The target is a Ref family recombination enhancement nuclease from Edwardsiella tarda.

Target sequence: MAISTIERLEKARKTQEKAREKALARQQDPAYIAKQREKQAAARIRAYERAKVRLAEKRSQPPKKTIPKAPITSRGMKGRTPSAIERRHMDRVGALPCIACLLFGVTTYPISLHHTAGRVDADAHMKVLPLCDHHHQHAAPAEVRAMYPWLIPIHADMAIGGKSAFSAAVASEQHLLSVVDLYLASGTLS

Starting minibinder: NRRRREGLTPAQKKLLAILEELRATPRENMIAAQKKSGEKDMEEQIRKTDEVFAELEEMVEKLQ

Structure prediction before any mutation:
Amino acid sequence: MAISTIERLEKARKTQEKAREKALARQQDPAYIAKQREKQAAARIRAYERAKVRLAEKRSQPPKKTIPKAPITSRGMKGRTPSAIERRHMDRVGALPCIACLLFGVTTYPISLHHTAGRVDADAHMKVLPLCDHHHQHAAPAEVRAMYPWLIPIHADMAIGGKSAFSAAVASEQHLLSVVDLYLASGTLS
Amino acid sequence: NRRRREGLTPAQKKLLAILEELRATPRENMIAAQKKSGEKDMEEQIRKTDEVFAELEEMVEKLQ
């Protein structure tokens, strides 16, 4: 390996270390901490109000997607009916914005729930992610994806996306489930 | 931060480790997009992501 390559790697490491030091020092400042907590509270209120609007819209329309009518091998298509505990969990997750967009500092609605595990898994309805349409099922237009290369759907859409591509662009499903649980735990309604 | 992490439970430490691993991917992808485009400035987006992770870390530390 050339010495100039080693020097570039060393400079990049020092730059990243300095940026990390600045971020840590800022995080210790009481005024900064108070401001960040205020921002979090405001964002949580906005998300809650948006979820209320979504729920009001759903309640004004009869639900038609709750129970599968076909008694086929539907366990592979729809899975089991959620228990009361699981339904409560899914409702709480459904009130969150897109968990993928949040990692990029963006609050995005509406969302739908993505089941990260197979539908026959005993915990399937507890392992759900709130994702916007472009992170969930449908690729954004090419010009949008050029501006936001991480806007990759976890379900492949016309050869764009899929679990592997989504994980490389955003995060693993397991890590995102942990972030969802963190937001729910900080909520206070549990 | 060294002082905050001494009183953390094993679950909190695991969550912080998860957040540390998790933040690298969005940051690296935004930096790569900036390099490829040459036209796009991802500095604001990177800053927003850093703020999100700082908030997530505070949420983890407050769980104790």
């Amino acid at each position: 390996m050339a010495i100039s390559t080693i020097e570039r790697l060393e400079k990049a490491r020092k730059t990243q270390e300095k940026a990390r030091e600045k971020a840590l020092a800022r995080q210790q400042d009481p005024a900064y901490i108070a401001k960040q907590r205020e921002k979090q509270a405001a964002a949580r209120i906005r998300a809650y109000e948006r979820a209320k609007v979504r729920l009001a819209e759903k309640r004004s329309q009869p639900p038609k997607k709750t129970i599968p009518k076909a008694p086929i091998t539907s366990r592979g298509m729809k899975g089991r009916t959620p228990s009361a505990i699981e339904r409560r969990h899914m409702d709480r997750v459904g009130a969150l914005p897109c968990i993928a967009c949040l990692l990029f500092g963006v609050t995005t609605y509406p969302i739908s729930l993505h089941h990260t595990a197979g539908r026959v898994d005993a915990d399937a309805h507890m392992k759900v992610l709130p994702l916007c349409d472009h992170h969930h099922q449908h690729a954004a237009p090419a010009e949008v994806r050029a501006m936001y290369p991480w806007l990759i759907p976890i379900h492949a859409d016309m050869a764009i996306g899929g679990k592997s591509a989504f994980s490389a662009a955003v995060a693993s499903e397991q890590h995102l489930l942990s972030v969802v649980d963190l937001y729910l735990a900080s909520g206070t309604l549990s | 931060n060294r002082r905050r992490r001494e009183g953390l439970t094993p679950a909190q430490k695991k969550l912080l480790a998860i957040l540390e691993e998790l933040r690298a991917t969005p940051r690296e992808n935004m930096i790569a997009a900036q390099k490829k485009s040459g036209e796009k400035d991802m500095e604001e987006q990177i800053r927003k992501t850093d703020e999100v992770f700082a908030e997530l870390e505070e949420m983890v530390e407050k769980l104790q």

All structures and outcomes here are computed predictions, and none has been tested in the laboratory.

Problem: The starting design is the baseline, and K48, in its third helix, only grazes the target's G105. What does K48R do?

Solution: The modelled interface improves, and this candidate becomes the baseline. R48 rests against G105 and the binder shifts, bringing its P26 to the target's L103. Arginine's broad, flat tip may cover the exposed glycine backbone better than lysine does.

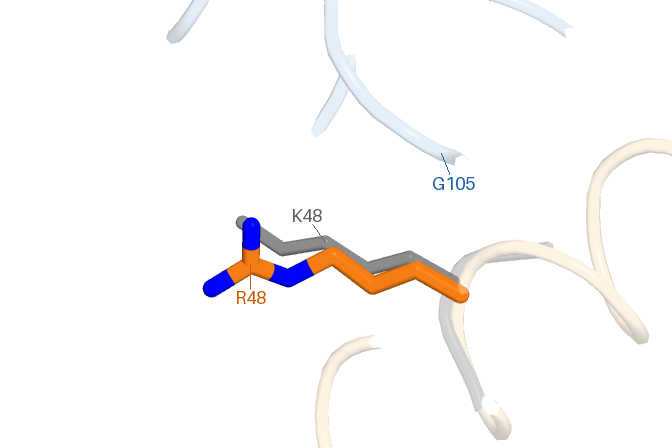
K48R beside the target's G105, with the old side chain gray, the new one orange and target residues blue. Here and below, any dashes link polar atoms that lie close in one sampled model; the text follows the consensus of the predictions, so the two can differ.

Problem: Binder P26 lies on the target's L103 and F104, E51 has no lasting contact, and L63 touches target L182. How does P26K+E51S+L63F fare?

Solution: It comes out far behind in the prediction. K26 hydrogen-bonds to the backbone of target V170 but leaves L103, F63 meets target A185, and S51 stays free. A charge may suit the hydrophobic L103 and F104 poorly, though no mutation is tested alone.

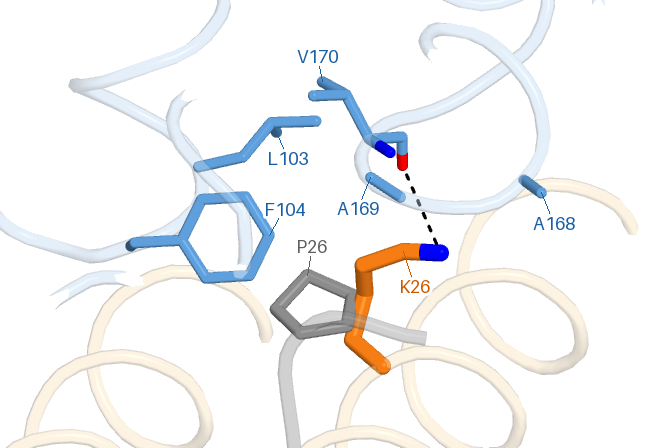
P26K with the target's L103, F104 and A168 to V170.

Problem: Binder L22 touches the target's A171 and H175, P26 covers L103 and F104, and Q45 hydrogen-bonds to the F104 backbone. What follows from L22V+P26M+Q45Y?

Solution: The mutations are predicted to be harmless, without a gain, so the baseline stays. V22 and M26 keep the old partners, while Y45 trades the hydrogen bond for contact with target Y148 and W150. The new packing may offset what is lost.

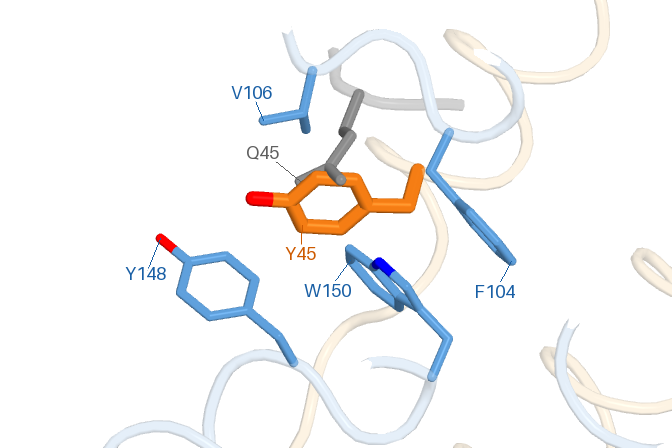
Q45Y with the target's F104, V106, Y148 and W150.

Problem: Binder R48 rests on the target's G105. What happens with R48F?

Solution: It is predicted to destabilize the complex severely and is dropped. F48 leaves G105 for the target's R44, and binder contacts with L103 and W150 thin out. A rigid ring apparently cannot replace a flexible, charged side chain here.

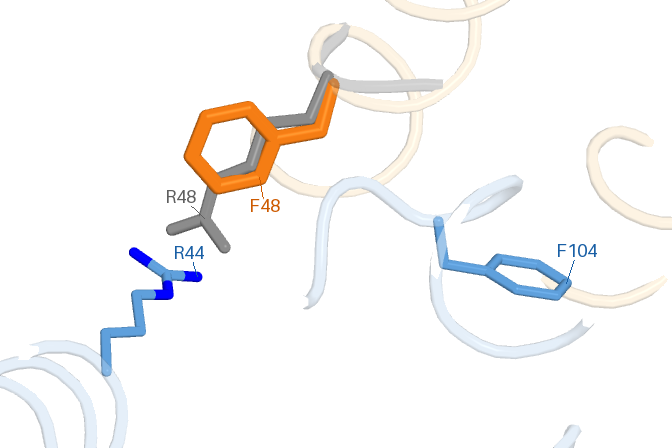
R48F with the target's R44 and F104.

Problem: Binder N1 is away from the interface, I18 and E21 touch the target's H175, and P26 sits on L103 and F104. How does N1E+I18M+E21Y+P26D compare?

Solution: It is far less likely to bind, by the model, which cannot place it reliably. There are no contacts to interpret, but D26, like K26, would put a charge beside hydrophobic side chains.

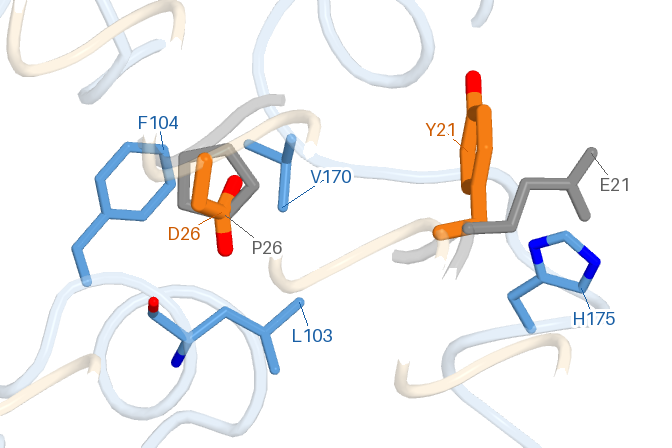
P26D and E21Y with the target's L103, F104, V170 and H175.

Problem: In the binder's second helix, L22 touches the target's A171 and H175, N29 touches W150 and hydrogen-bonds to the A169 backbone, and M30 lies on F104 and W150. What does L22M+N29A+M30L do?

Solution: It comes out ahead in the prediction and becomes the baseline. M22 exchanges A171 for target V179, A29 keeps W150 without the hydrogen bond, and L30 retains both aromatic partners. Nonpolar, helix-favoring residues plausibly suit this surface, but the credit cannot be divided.

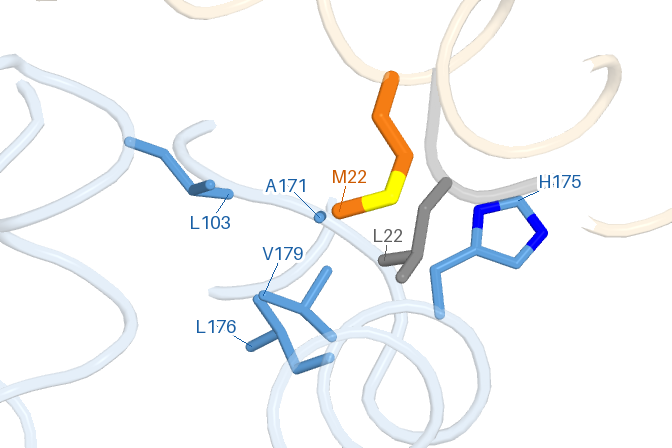
L22M with the target's L103, A171, H175, L176 and V179.

Problem: Binder D41, early in the third helix, has no stable target partner. What is the effect of D41L?

Solution: The modelled interface deteriorates sharply, and the baseline stands. L41 finds the target's M147, but the binder moves, pulling its A29 and L30 off W150 and its P26 off L103. The new hydrophobic contact may draw it away from a better fit.

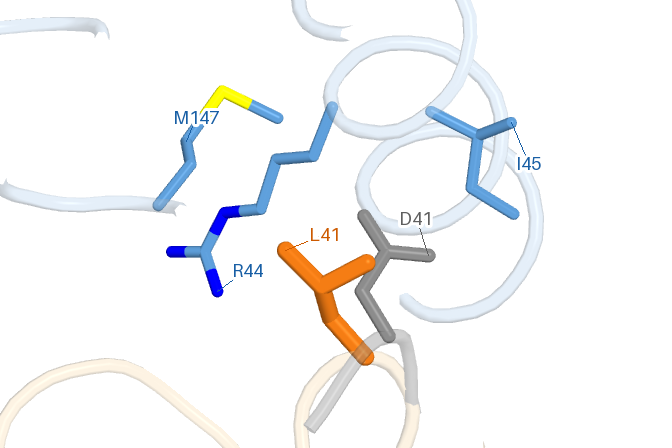
D41L with the target's R44, I45 and M147.

Problem: With binder D41 still lacking a partner, what does D41E do?

Solution: The prediction is essentially unchanged, so the mutation is not kept. E41 also makes no lasting contact, and preserving the charge probably leaves the fit undisturbed.

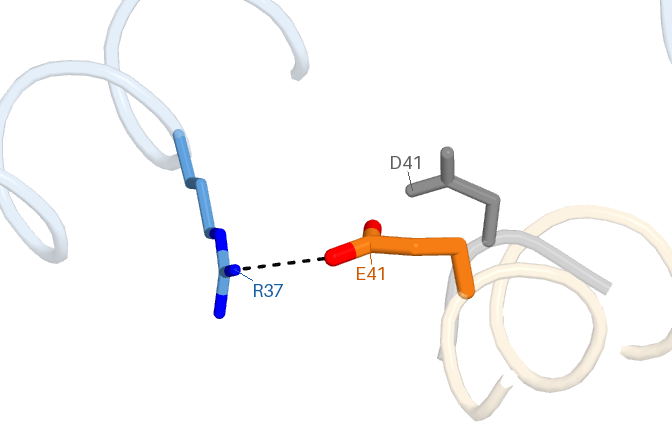
D41E with the target's R37.

Problem: Binder D41 is free, M42 touches the target's Y148 and W150, Q45 meets V106 and the F104 backbone, and M59 lies against L182, Y183 and S186. How does D41E+M42F+Q45M+M59I fare?

Solution: It is predicted to stabilize the complex and becomes the baseline. E41 now hydrogen-bonds to target Y148, and F42 spans M147, Y148 and W150. M45 keeps V106 without the hydrogen bond, and I59 keeps its predecessor's partners. Aromatic packing by F42 is a plausible contributor. Since D41E alone made no difference, the gain seems to need at least one of its companions.

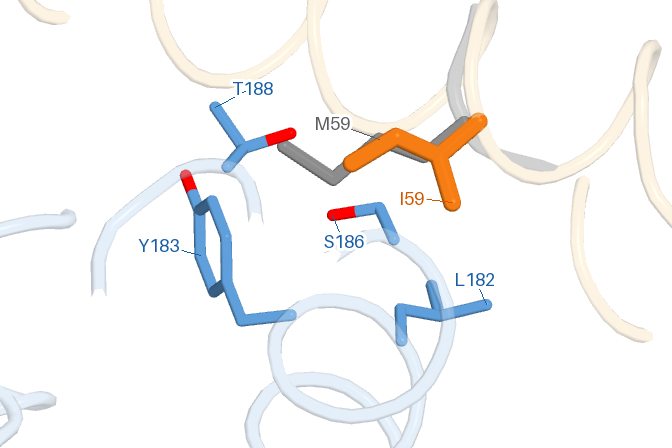
M59I with the target's L182, Y183, S186 and T188.

Problem: Binder A29 touches the target's W150. L56 and I59 share L182 and Y183, and L63 only skims L182 and A185. What comes of A29E+L56F+I59E+L63R?

Solution: The set is predicted to be very harmful, leaving no dependable binding arrangement. Charges at 29 and 59 would face largely hydrophobic surfaces, and F56 might crowd its site, but the cause is unresolved.

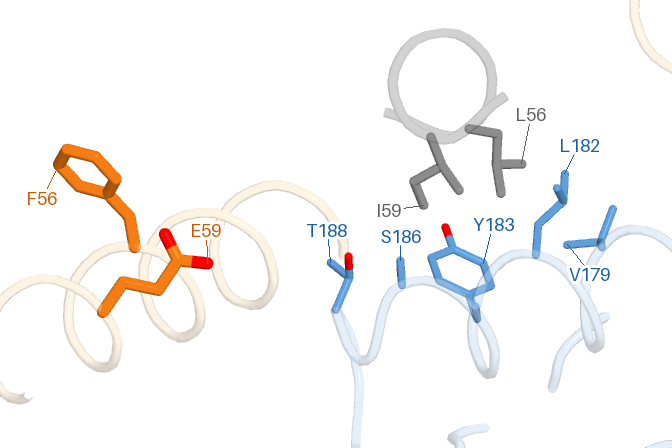
L56F and I59E with the target's V179, L182, Y183, S186 and T188.

Problem: Binder L19 contacts the target's L182, E21 brushes H175, and A33 touches W150. What about L19E+E21Y+A33S?

Solution: The candidate falls far behind in the prediction, and its position on the target is uncertain. Putting an acid against L182 could be costly. E21Y also appeared in an earlier candidate that could not be placed, so it remains a suspect too.

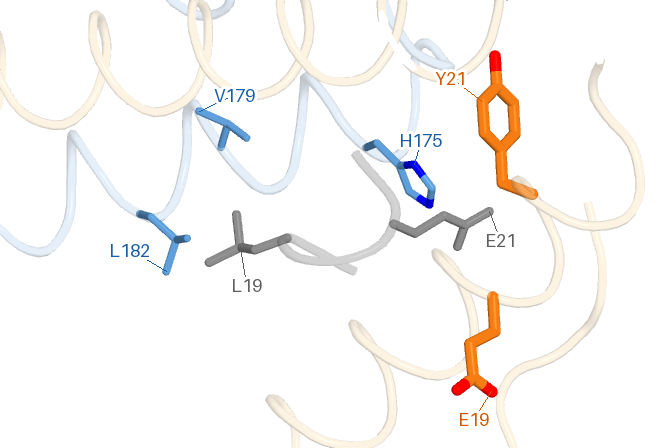
L19E and E21Y with the target's H175, V179 and L182.

Problem: Binder T25 touches the target's A169 and V170, E55 hydrogen-bonds to Y183, and I59 and V60 both meet L182. How does T25Y+E55H+I59Y+V60Y do?

Solution: By the model, it is much less likely to bind. Y25 gains hydrogen bonds to the backbone of target A168 and A169, and H55 gains one to S186. However, Y59 leaves Y183, Y60 loses the target altogether, and binder L56 loses V179. Bulky rings may disrupt the close fit between helices, outweighing the added bonds.

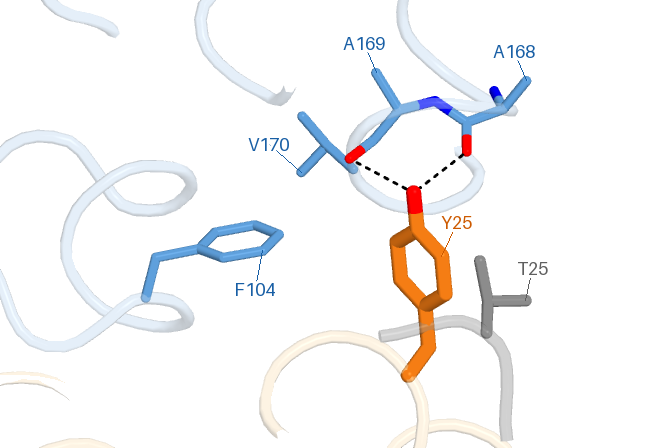
T25Y with the target's F104 and A168 to V170.

Problem: Binder A29 and A33 both touch the target's W150, and E55 hydrogen-bonds to Y183. What does A29G+A33Q+E55Q change?

Solution: It comes out level in the prediction and is not adopted. G29 nearly loses W150, while Q33 keeps it and hydrogen-bonds to the backbone of target A146 and M147, so the two changes may cancel. Q55 still bonds to Y183, suggesting that this contact needs no charge.

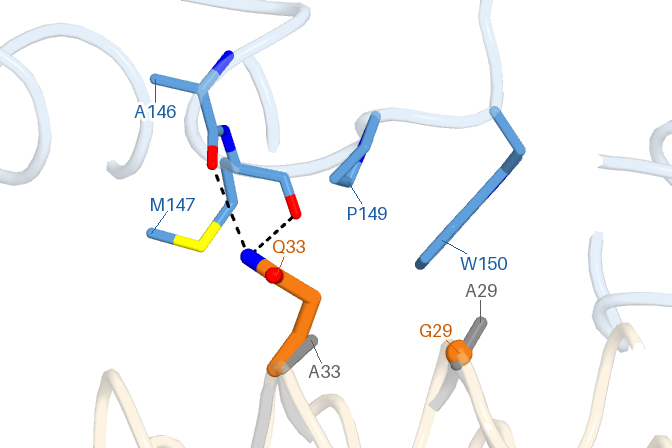
A33Q and A29G with the target's A146, M147, P149 and W150.

Problem: Binder M22 lies against the target's H175 and V179. What happens with the reversion M22L?

Solution: The modelled interface holds steady, and methionine stays. L22 keeps H175 and touches target L103 and A171 in place of V179. Either hydrophobic residue seems to serve, which hints that the earlier gain owed more to positions 29 and 30.

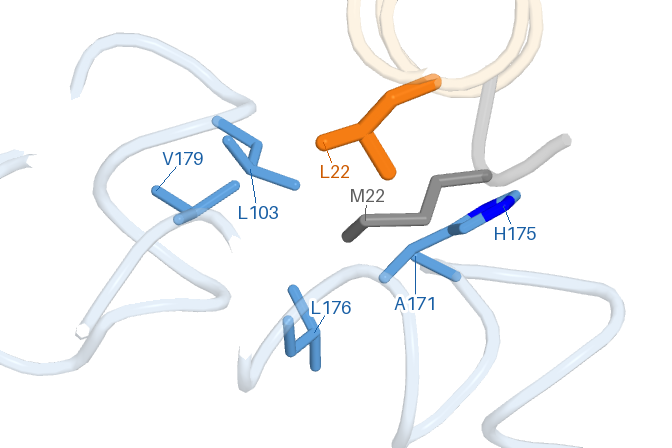
M22L with the target's L103, A171, H175, L176 and V179.

Problem: Binder L30 and A33 touch the target's W150, I59 meets L182, Y183 and S186, and L63 sits at the fringe near L182 and A185. How does L30M+A33E+I59Q+L63F compare?

Solution: It is predicted to destabilize the complex and is set aside. M30 and E33 keep W150, and F63 settles on L182 and A185, but Q59 retains only S186. Lost hydrophobic packing at 59 is a likely cause, though it is not isolated.

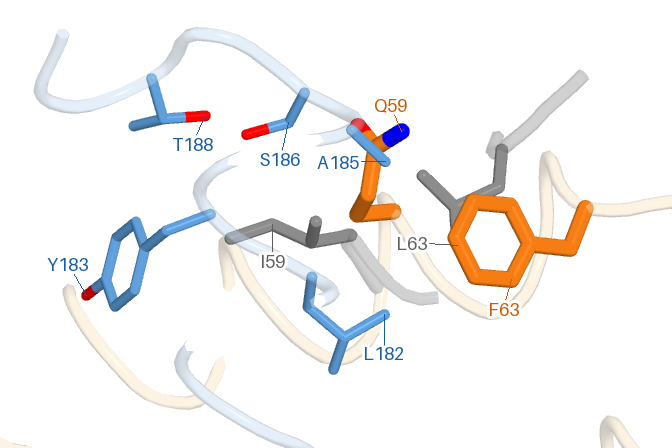
I59Q and L63F with the target's L182, Y183, A185, S186 and T188.

Problem: Binder L19 touches the target's L182, A29 touches W150, and both E55 and I59 engage Y183. What results from L19W+A29M+E55V+I59H?

Solution: The modelled interface deteriorates greatly, so the baseline remains. W19 and M29 each reach more target residues, but V55 has no partner and H59 misses Y183. Broader contact elsewhere apparently cannot make up for releasing that tyrosine, although crowding may also contribute.

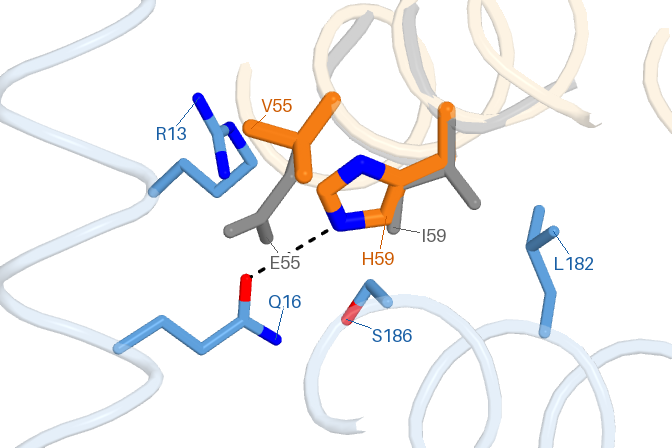
I59H and E55V with the target's R13, Q16, L182 and S186.

The best design carries L22M+N29A+M30L+D41E+M42F+Q45M+K48R+M59I. It comes out far ahead of the start in the prediction, with a confidently modelled interface.

Final sequence: NRRRREGLTPAQKKLLAILEEMRATPREALIAAQKKSGEKEFEEMIRRTDEVFAELEEIVEKLQ

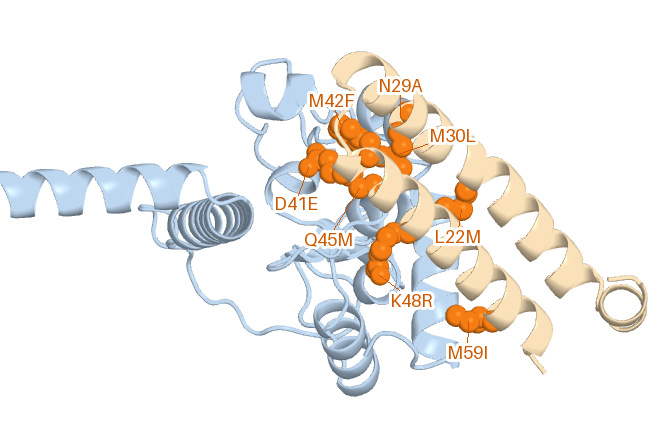
The final complex, with the target pale blue, the binder pale orange and side chains that differ from the start as orange spheres.

The predictions favor a binder whose second and third helices cover three largely hydrophobic patches. Around the target's L102 to V106, they favor uncharged P26 and nonpolar V52, F53 and M45, with T49 bonding to the backbone and arginine over G105. Around the target's M147, Y148 and W150, they favor small A29 and A33, aliphatic L30 and aromatic F42, with an acid at 41. Along the target helix from H175 to S186, they favor I18, L19, methionine or leucine at 22, L56, I59 and V60, plus glutamate or glutamine at 55 to hydrogen-bond with Y183.

The clearest things to avoid are leucine at 41 and phenylalanine at 48, each predicted to be very harmful alone. Evidence from combined mutations also argues against charges at 19, 26 and 29, and against polar or aromatic residues at 59. Extra contacts do not seem to pay when they cost the binder its hold on the target's L103, W150 or Y183.